# Reading a minibinder, substitution by substitution

Our target is a dinitrogenase iron-molybdenum cofactor biosynthesis domain-containing protein from a Micrarchaeota archaeon.

Target sequence: MIEEYSFGRIVISGKEYSNDVILIGGKVYPEWWRRKGHFLSREDLGPILKAQIRTLIIGKGYNSVMRIGEDVREYCREKGIELIELGSREAVEKVNELMWGKRHATKDDADSAKPAKGIAAGIHLTC

Starting minibinder: PPPSDAELQEMLDMFRNMMKKVKNAKAKGMTPQQGEKIFEDFGDMYLIMREMMGGNAQQVIDRFKKELSEEEFQVFLAKQEYFGKKYQ

Modelled complex:
């Protein structure tokens, strides 16, 4: 589960990441980058496009600067995916809630829960 | 108002996170795209910290001098000077 988040840093299941991440059913895809800096297009979803999910959580950055393209919204509508967009601190809390059944991380909680497979997230760590 | 201790720690953590990001990128062989993204992140960090410190820049400088290595502190000062001129 996500244990810590701050500008430019995220800790997931004891591992620290300095760049943006995708999570799908508890699996971390590190080094997530987008073709246009503060803009998310459908192509940028990467492995999410091949996953069977019901909910996609997008962390829009420390100051919520990232914008979400209409093509992403259309993709989610076409697939019946609930799109939840938040600033990245709130997104981390939502991922823990939906993927692991918790609003904040503890060591005991992380060990006791299997991640929900129908949940994916993309978390932008900086602005 | 002067930044709280929590705000000072947050600014210090932001800078340390960026220094670690640079270290990791250099260890892997930094691409021009990674360099450009890191430059943008430093600029964004500068603007966020400027808002947090308000008119109390000396307090932040004093805390960073105390907490960072001399090498890291000189990087911080160089970034502050560069982005201070850029975002005048």
């Amino acid at each position: 589960m996500i244990e810590e988040y701050s500008f430019g840093r995220i800790v997931i299941s004891g591992k620290e990441y300095s760049n943006d991440v995708i999570l799908i059913g508890g699996k971390v895809y590190p080094e997530w980058w987008r073709r246009k800096g503060h803009f998310l297009s459908r192509e940028d979803l990467g492995p999410i496009l091949k996953a069977q999910i019901r909910t996609l959580i997008i962390g829009k950055g420390y100051n919520s600067v990232m914008r979400i393209g209409e093509d992403v919204r259309e993709y989610c509508r076409e697939k019946g995916i609930e799109l939840i967009e938040l600033g990245s601190r709130e997104a981390v809390e939502k991922v823990n809630e939906l993927m692991w059944g918790k609003r904040h991380a503890t060591k005991d909680d992380a060990d006791s829960a299997k991640p929900a497979k129908g949940i994916a997230a993309g978390i932008h760590l900086t602005c | 108002p002067p930044p709280s201790d929590a705000e000072l720690q947050e600014m210090l953590d932001m800078f340390r996170n960026m220094m670690k990001k640079v270290k990791n990128a250099k260890a892997k062989g930094m691409t021009p795209q990674q360099g450009e993204k890191i430059f943008e992140d430093f600029g964004d960090m500068y603007l966020i910290m400027r808002e947090m410190m308000g008119g109390n820049a000396q307090q932040v400088i004093d805390r960073f001098k105390k907490e960072l290595s001399e090498e890291e502190f000189q990087v911080f000062l160089a970034k502050q000077e560069y982005f201070g001129k850029k975002y005048q």

Every structure and every change in binding you'll meet here is computed, not measured.

## Asparagine 17 to threonine, asparagine 24 to arginine, glutamine 33 to histidine

We begin with the binder's Asn17, which hydrogen-bonds to the target's Ser6 and Phe7 backbone and rests against Arg9. Our Asn24 bonds to Ser18, and our Gln33 grazes Trp33.

If I had to sum up the prediction in a word, it'd be worse, and by a lot. No reliable complex emerges, perhaps because those hydrogen bonds are disrupted. The starting design remains our best so far, the incumbent.

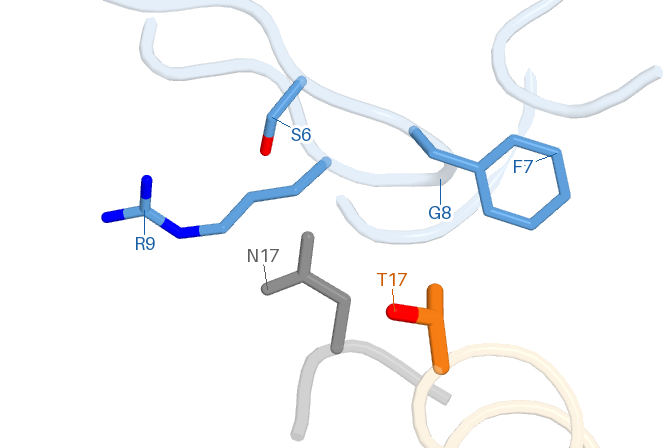
Asparagine 17 to threonine, with the old side chain gray, the new one orange, and the target's Ser6, Phe7, Gly8 and Arg9 blue. Throughout, dashed lines are the polar contacts of just the one model drawn; the text counts only contacts that most of the models share.

## Glutamate 51 to aspartate, glutamine 80 to phenylalanine, lysine 86 to leucine

None of these binder residues keeps contact with the target.

The substitutions are expected to raise affinity, and we carry them forward. The new side chains don't engage the target either. Elsewhere, our Asn17 gains packing on the target's Gly8, Lys21 shifts from Ser18 to Asn19, and Lys20 sits near the like-charged Arg9. The contacts offer no clear explanation.

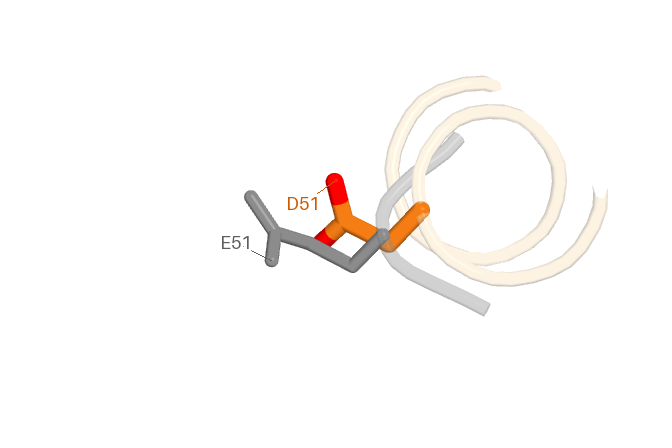
Glutamate 51 to aspartate, with no target residue close enough to draw.

## Lysine 20 to arginine, isoleucine 38 to lysine, aspartate 41 to valine

Our Lys20 forms a salt bridge with the target's Glu16. Ile38 packs against its Trp33, and Asp41 hydrogen-bonds to its Thr126.

Predicted binding drops sharply, and the binder finds no dependable position. Valine cannot make aspartate's side-chain bond, and lysine brings charge to a hydrophobic contact. Either could be responsible.

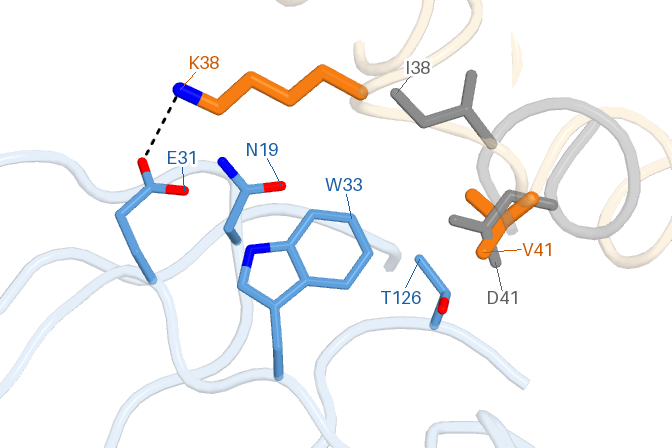
Aspartate 41 to valine and isoleucine 38 to lysine, beside the target's Asn19, Glu31, Trp33 and Thr126.

## Lysine 20 to histidine, asparagine 24 to histidine, lysine 28 to arginine

Here our Lys20 and Lys28 pair with the target's Glu16 and Glu31, while Asn24 bonds to its Ser18.

In a word, the forecast is worse, far worse, with no settled complex. Histidine is mostly uncharged at neutral pH, so the Glu16 bridge may suffer, though the earlier design with arginine at 20 also lost its footing.

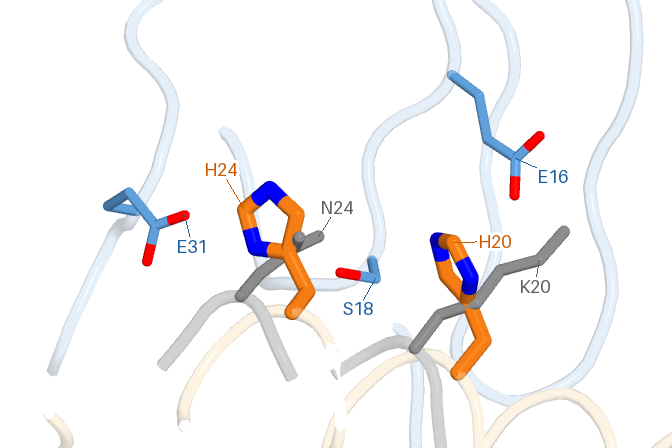
Lysine 20 to histidine and asparagine 24 to histidine, with the target's Glu16, Ser18 and Glu31.

## Proline 1 to serine, glutamine 33 to asparagine, glutamate 67 to aspartate

In the incumbent, none of these residues touches the target consistently.

This set is expected to raise affinity, and it becomes the incumbent. Only our Asn33 reaches the target, brushing Arg34 and Arg35. Our Asn17 loses its bond to Ser6, and Lys20 is no longer close to Arg9. Less charge repulsion might help, but that is a guess.

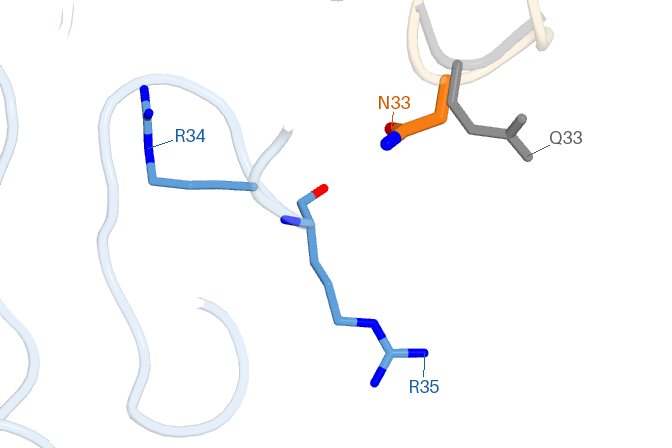
Glutamine 33 to asparagine, near the target's Arg34 and Arg35.

## Asparagine 17 to glutamine, aspartate 41 to tyrosine, methionine 45 to serine

Our Asn17 bonds to the backbone of the target's Phe7, Met45 packs against that same residue, and Asp41 holds Thr126.

Modelled binding falls steeply, leaving no trustworthy arrangement. I suspect the fit suffers on both helices: the polar contacts get larger side chains, while serine withdraws hydrophobic cover from Phe7.

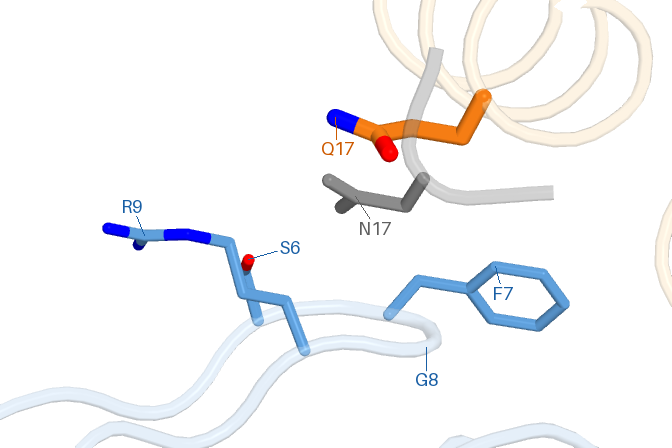
Asparagine 17 to glutamine, against the target's Ser6, Phe7, Gly8 and Arg9.

## Glutamate 10 to arginine, asparagine 24 to serine, aspartate 41 to valine

Each original residue makes a hydrogen bond to the target: Glu10 to Tyr62, Asn24 now to Glu31, and Asp41 to Thr126.

My word for this prediction is worse, drastically so. The complex is again unresolved. Replacing Asp41 keeps accompanying this result, which suggests its bond matters, although it never changes alone.

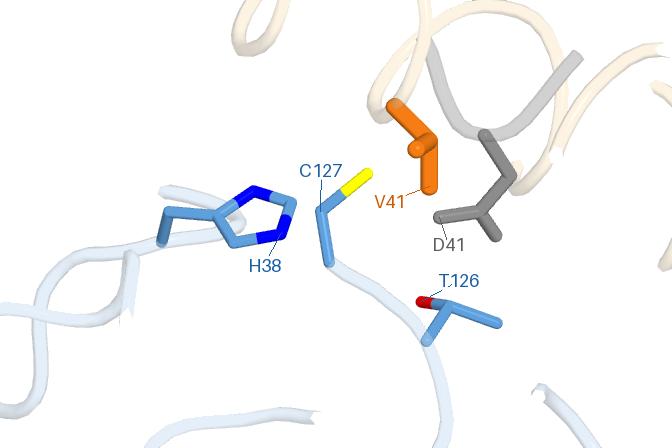
Aspartate 41 to valine, with the target's His38, Thr126 and Cys127.

## Asparagine 17 to aspartate, methionine 18 to phenylalanine, glutamate 40 to aspartate

Our Asn17 and Met18 both meet the target's Phe7, while Glu40 skims its Gly37 and His38.

These substitutions are expected to lower affinity greatly, and no convincing complex forms. Aspartate has asparagine's shape but lacks its hydrogen-bond donor, and a rigid ring may fit less well than flexible methionine.

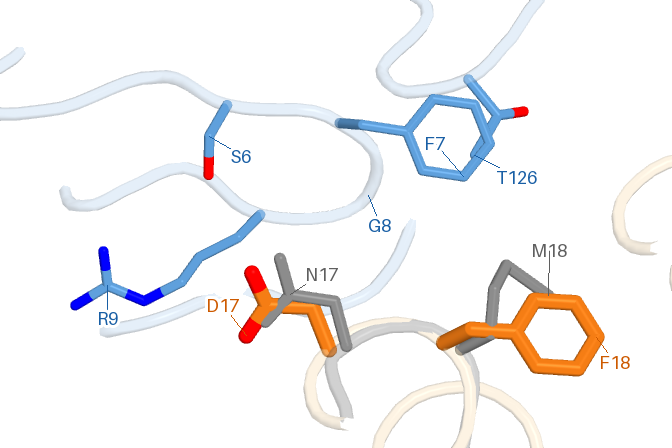
Asparagine 17 to aspartate and methionine 18 to phenylalanine, laid onto the incumbent's pose beside the target's Ser6 through Arg9 and Thr126.

## Asparagine 24 to isoleucine, lysine 37 to glutamine, glutamate 72 to aspartate

Our Asn24 bonds to the target's Glu31. Lys37 packs against Trp33 and Lys36 and bonds to the backbone of Arg34 and Arg35. Our Glu72 has no lasting contact.

Predicted binding rises, giving us a new incumbent. Our Gln37 keeps those backbone bonds and packs against the target's Trp33 and Gly37. Ile24 only grazes Ser18 and Glu31, Asp72 stays clear, and our Lys28 loses its salt bridge. Plausibly, a neutral amide suits this positively charged loop better than lysine, though we can't separate the substitutions.

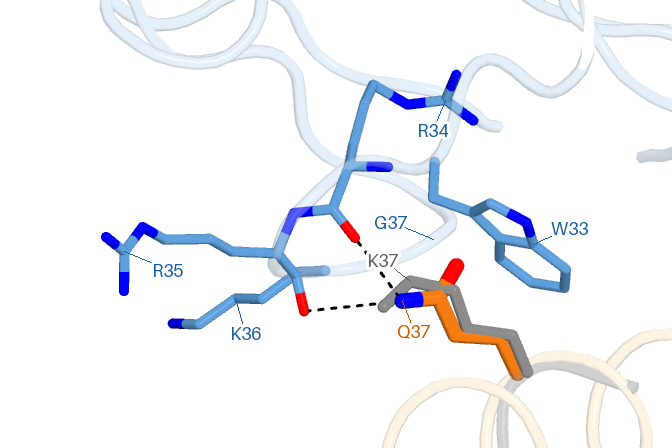
Lysine 37 to glutamine, along the target's Trp33, Arg34, Arg35, Lys36 and Gly37.

## Asparagine 17 to tryptophan, lysine 21 to glutamate, glutamate 40 to arginine

Our Asn17 lies along the target's Phe7, Gly8 and Arg9. Lys21 bonds to Asn19 and leans on Trp33, and Glu40 just reaches His38.

One word for the computed result? Worse, by a wide margin, with no credible placement. Tryptophan may crowd the target's backbone, and the two charge reversals could add to the trouble.

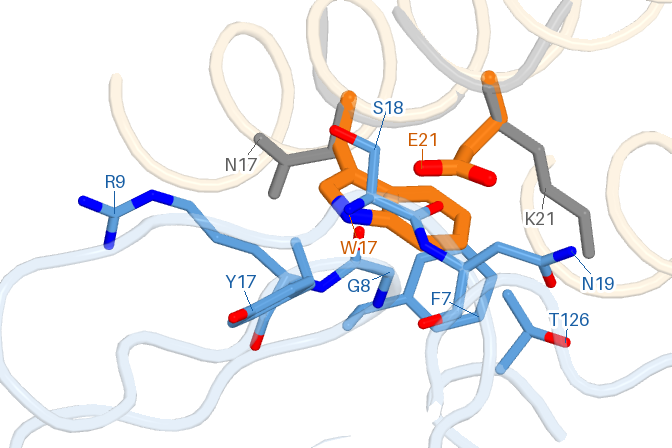
Asparagine 17 to tryptophan and lysine 21 to glutamate, overlaid on the incumbent's pose near target residues including Phe7, Arg9 and Asn19.

## Asparagine 17 to glutamate, alanine 25 to leucine, glutamine 37 to asparagine

Our Asn17 and Gln37 both bond to the target's backbone, while Ala25 grazes its Trp33.

The combination is expected to lower affinity. Our Leu25 now packs against the target's Trp33, and Asn33 and Glu40 gain backbone bonds. But Glu17 merely rests on Phe7, the shorter Asn37 keeps Arg34 while losing Arg35, and our Lys21 loses its bond to Asn19. The gains apparently fail to cover the losses.

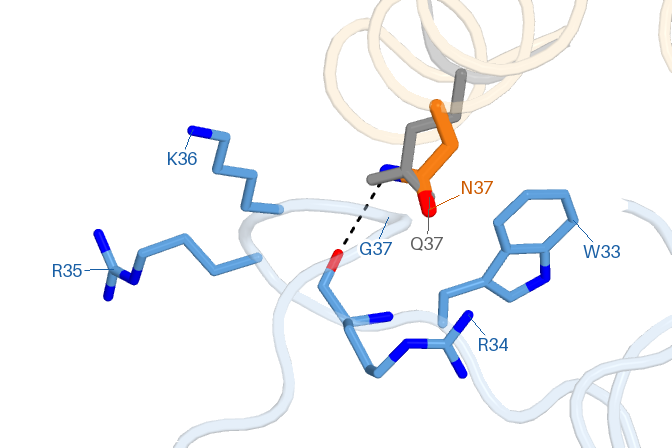
Glutamine 37 to asparagine, beside the target's loop from Trp33 to Gly37.

## Glutamate 7 to glutamine, glutamate 70 to proline, glycine 84 to alanine

These residues, in our first and fourth helices, make no regular contact with the target.

Predicted binding stays about level, so we keep the incumbent. The replacements also stay off the interface, which probably explains it.

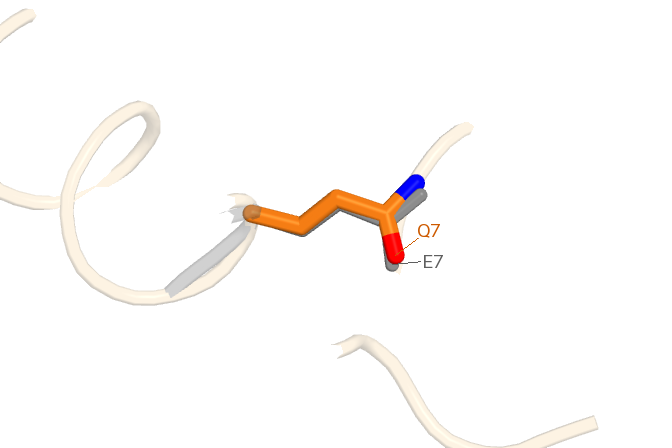
Glutamate 7 to glutamine, with no target residue within drawing range.

## Aspartate 62 to glutamate, lysine 79 to leucine, glycine 84 to alanine

Now we're in our third and fourth helices, again without persistent target contacts.

In a word, the prediction is neutral, and the incumbent stays. No new contacts appear, so these positions seem tolerant of the changes.

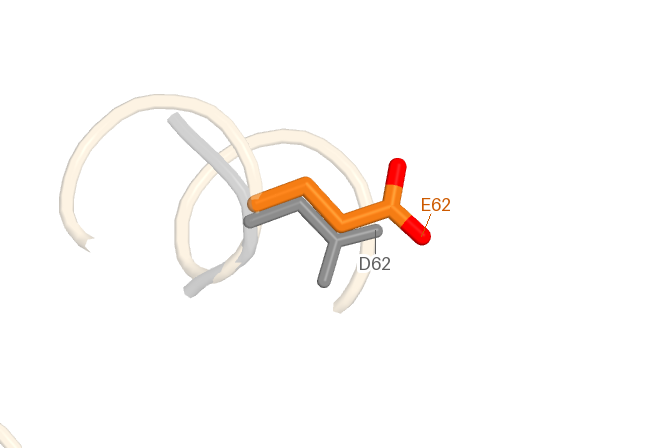
Aspartate 62 to glutamate, with no target residue nearby to show.

## Lysine 28 to alanine, aspartate 44 to alanine, isoleucine 48 to arginine

Our Lys28 brushes the target's Glu31. Asp44 bonds to His38 and packs against Cys127, while Ile48 nestles among Phe7, Tyr62 and Cys127.

These substitutions are expected to lower affinity severely. Our Arg48 bonds to the target's Tyr62 but leaves Phe7 and Cys127. Ala44 loses His38, Ala28 loses contact, and our Gln37 gives up its backbone bonds. A charged side chain probably suits that hydrophobic patch poorly.

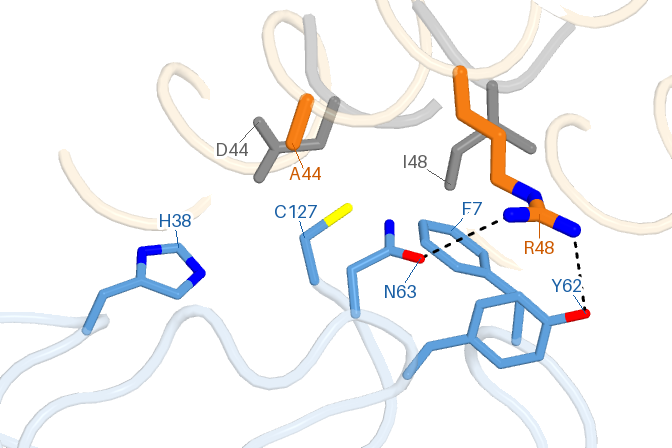
Isoleucine 48 to arginine and aspartate 44 to alanine, among the target's Phe7, His38, Tyr62, Asn63 and Cys127.

## Methionine 14 to tyrosine, glutamate 40 to methionine, aspartate 44 to glutamate

Our Met14 packs against the target's Phe7. Glu40 lightly touches its His38, to which Asp44 bonds.

Modelled binding drops. Yet our Tyr14 adds a bond to the target's Tyr62, Met40 packs against His38, and Glu44 reaches Phe7 and Asn63. What goes missing is the bond from position 44 to His38, and that from Gln37 to Arg35. Those may matter more than the additions.

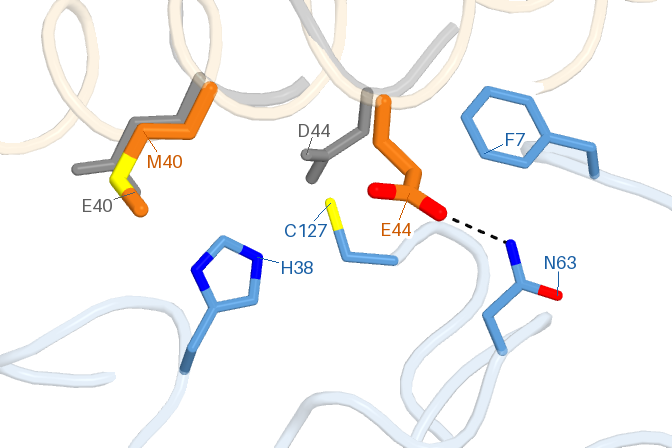
Aspartate 44 to glutamate and glutamate 40 to methionine, with the target's Phe7, His38, Asn63 and Cys127.

## Asparagine 33 to glutamine, phenylalanine 42 to tryptophan, aspartate 44 to phenylalanine

Our Asn33 now bonds to the backbone of the target's Arg35, and Asp44 to its His38. Our Phe42 is out of contact.

The prediction, in a word, is worse. Our Phe44 packs against the target's Val65 and Cys127 but cannot keep the His38 bond. Gln33 only brushes Arg35, Trp42 stays clear, and Gln37 loses its backbone bonds. The hold on that loop seems to loosen.

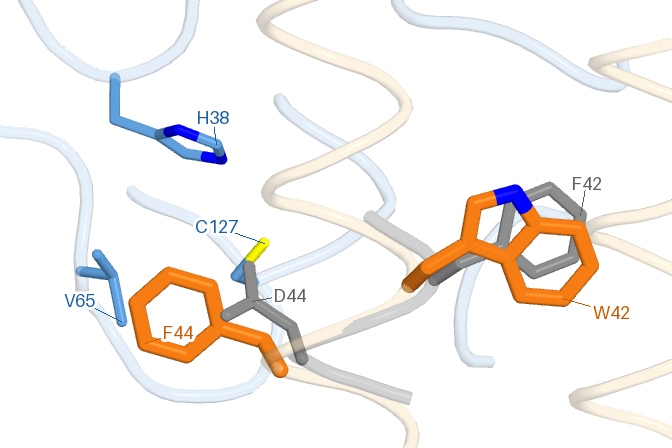
Aspartate 44 to phenylalanine and phenylalanine 42 to tryptophan, with the target's His38, Val65 and Cys127.

## Lysine 21 to glutamate, lysine 28 to methionine, asparagine 33 to valine

Our Lys21 meets the target's Asn19 and Trp33, Lys28 skims Glu31, and Asn33 bonds to the Arg35 backbone.

This trio is expected to lower affinity sharply, and the binder's placement becomes uncertain. Neither the glutamate nor the valine side chain normally donates a hydrogen bond, which may cost us both attachments.

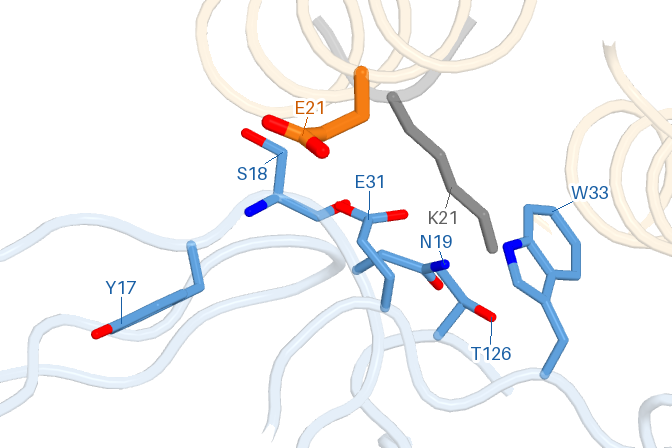
Lysine 21 to glutamate, superimposed on the incumbent's pose near target residues including Asn19, Glu31 and Trp33.

## Lysine 21 to serine, asparagine 33 to leucine, glutamate 40 to aspartate

Again, our Lys21 spans the target's Asn19 and Trp33, Asn33 holds Arg35, and Glu40 grazes His38.

Predicted binding drops a long way. Our Ser21 keeps the bond to the target's Asn19 but loses the packing, and Asp40 still just reaches His38. Leu33 rests against Arg35 without bonding, and our Gln37 loses that bond too. So lysine's length may matter, as may those backbone bonds.

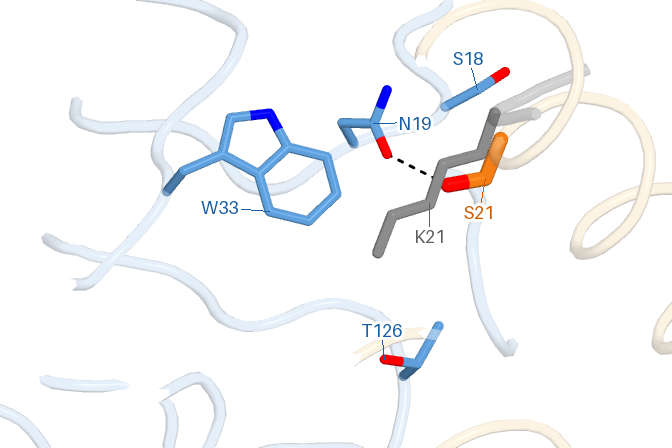
Lysine 21 to serine, beside the target's Ser18, Asn19, Trp33 and Thr126.

## Methionine 18 to phenylalanine, glutamine 37 to serine, aspartate 41 to phenylalanine

Our Met18 packs against the target's Phe7, Gln37 grips the loop around Arg34, and Asp41 bonds to Thr126.

Summed up in a word, the forecast is worse, much worse, with no well-defined complex. Serine is probably too short for glutamine's job, and phenylalanine cannot supply aspartate's bond.

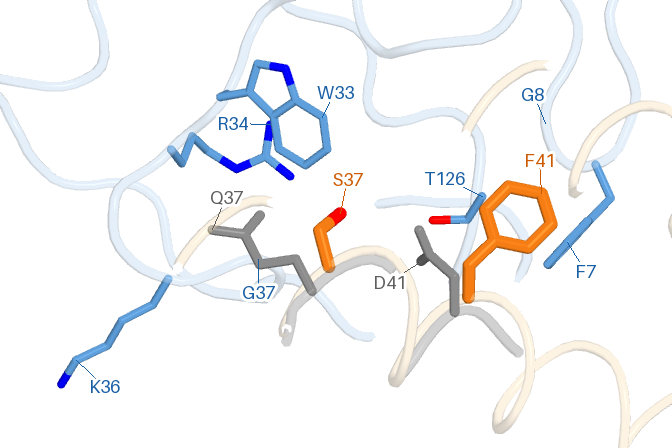
Glutamine 37 to serine and aspartate 41 to phenylalanine, laid onto the incumbent's pose near target residues including Trp33, Arg34 and Thr126.

## What this target asks of a binder

Our best design is the incumbent that introduced Ile24, Gln37 and Asp72. It also inherits Ser1, Asn33, Asp51, Asp67, Phe80 and Leu86. Its interface is confidently modelled, and its predicted binding is far better than the start's.

Final sequence: SPPSDAELQEMLDMFRNMMKKVKIAKAKGMTPNQGEQIFEDFGDMYLIMRDMMGGNAQQVIDRFKKDLSEEDFQVFLAKFEYFGKLYQ

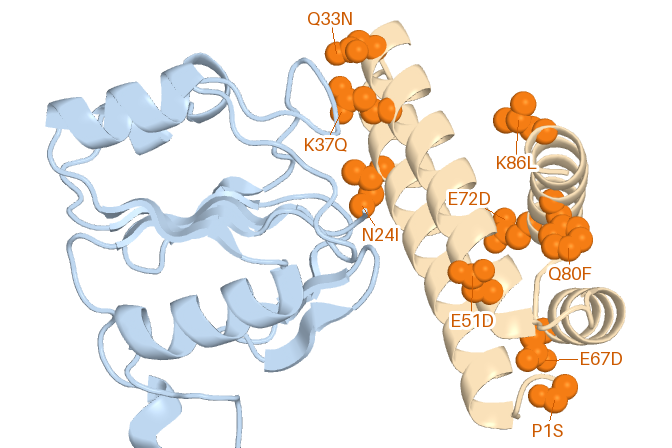
The final complex, with the target pale blue, the binder pale orange, and side chains that differ from the start as orange spheres.

Because the substitutions come in groups, each lesson is an inference. The predictions favor a binder whose first two helices cover the target's Phe7 with hydrophobic side chains: Met14, Met18, Met45 and Ile48. Its Gln34, Ile38 and long Lys21 pack against the target's Trp33, with Lys21 also bonding to Asn19.

They favor amides of the proper length against the target's backbone: Asn17 at Phe7, Asn33 at Arg35, and Gln37 at Arg34 and Arg35. They also favor short acids, Asp41 for the target's Thr126 and Asp44 for its His38. At the edges, the binder's Glu10 meets Tyr62 and its Lys20 pairs with Glu16.

What they disfavor is replacing the binder's Asn17, Asp41 or Asp44, shortening Gln37, shortening or reversing the charge of Lys21, and putting a ring at 18 or a charge at 38 or 48. Above all, avoid trading those backbone hydrogen bonds for extra packing.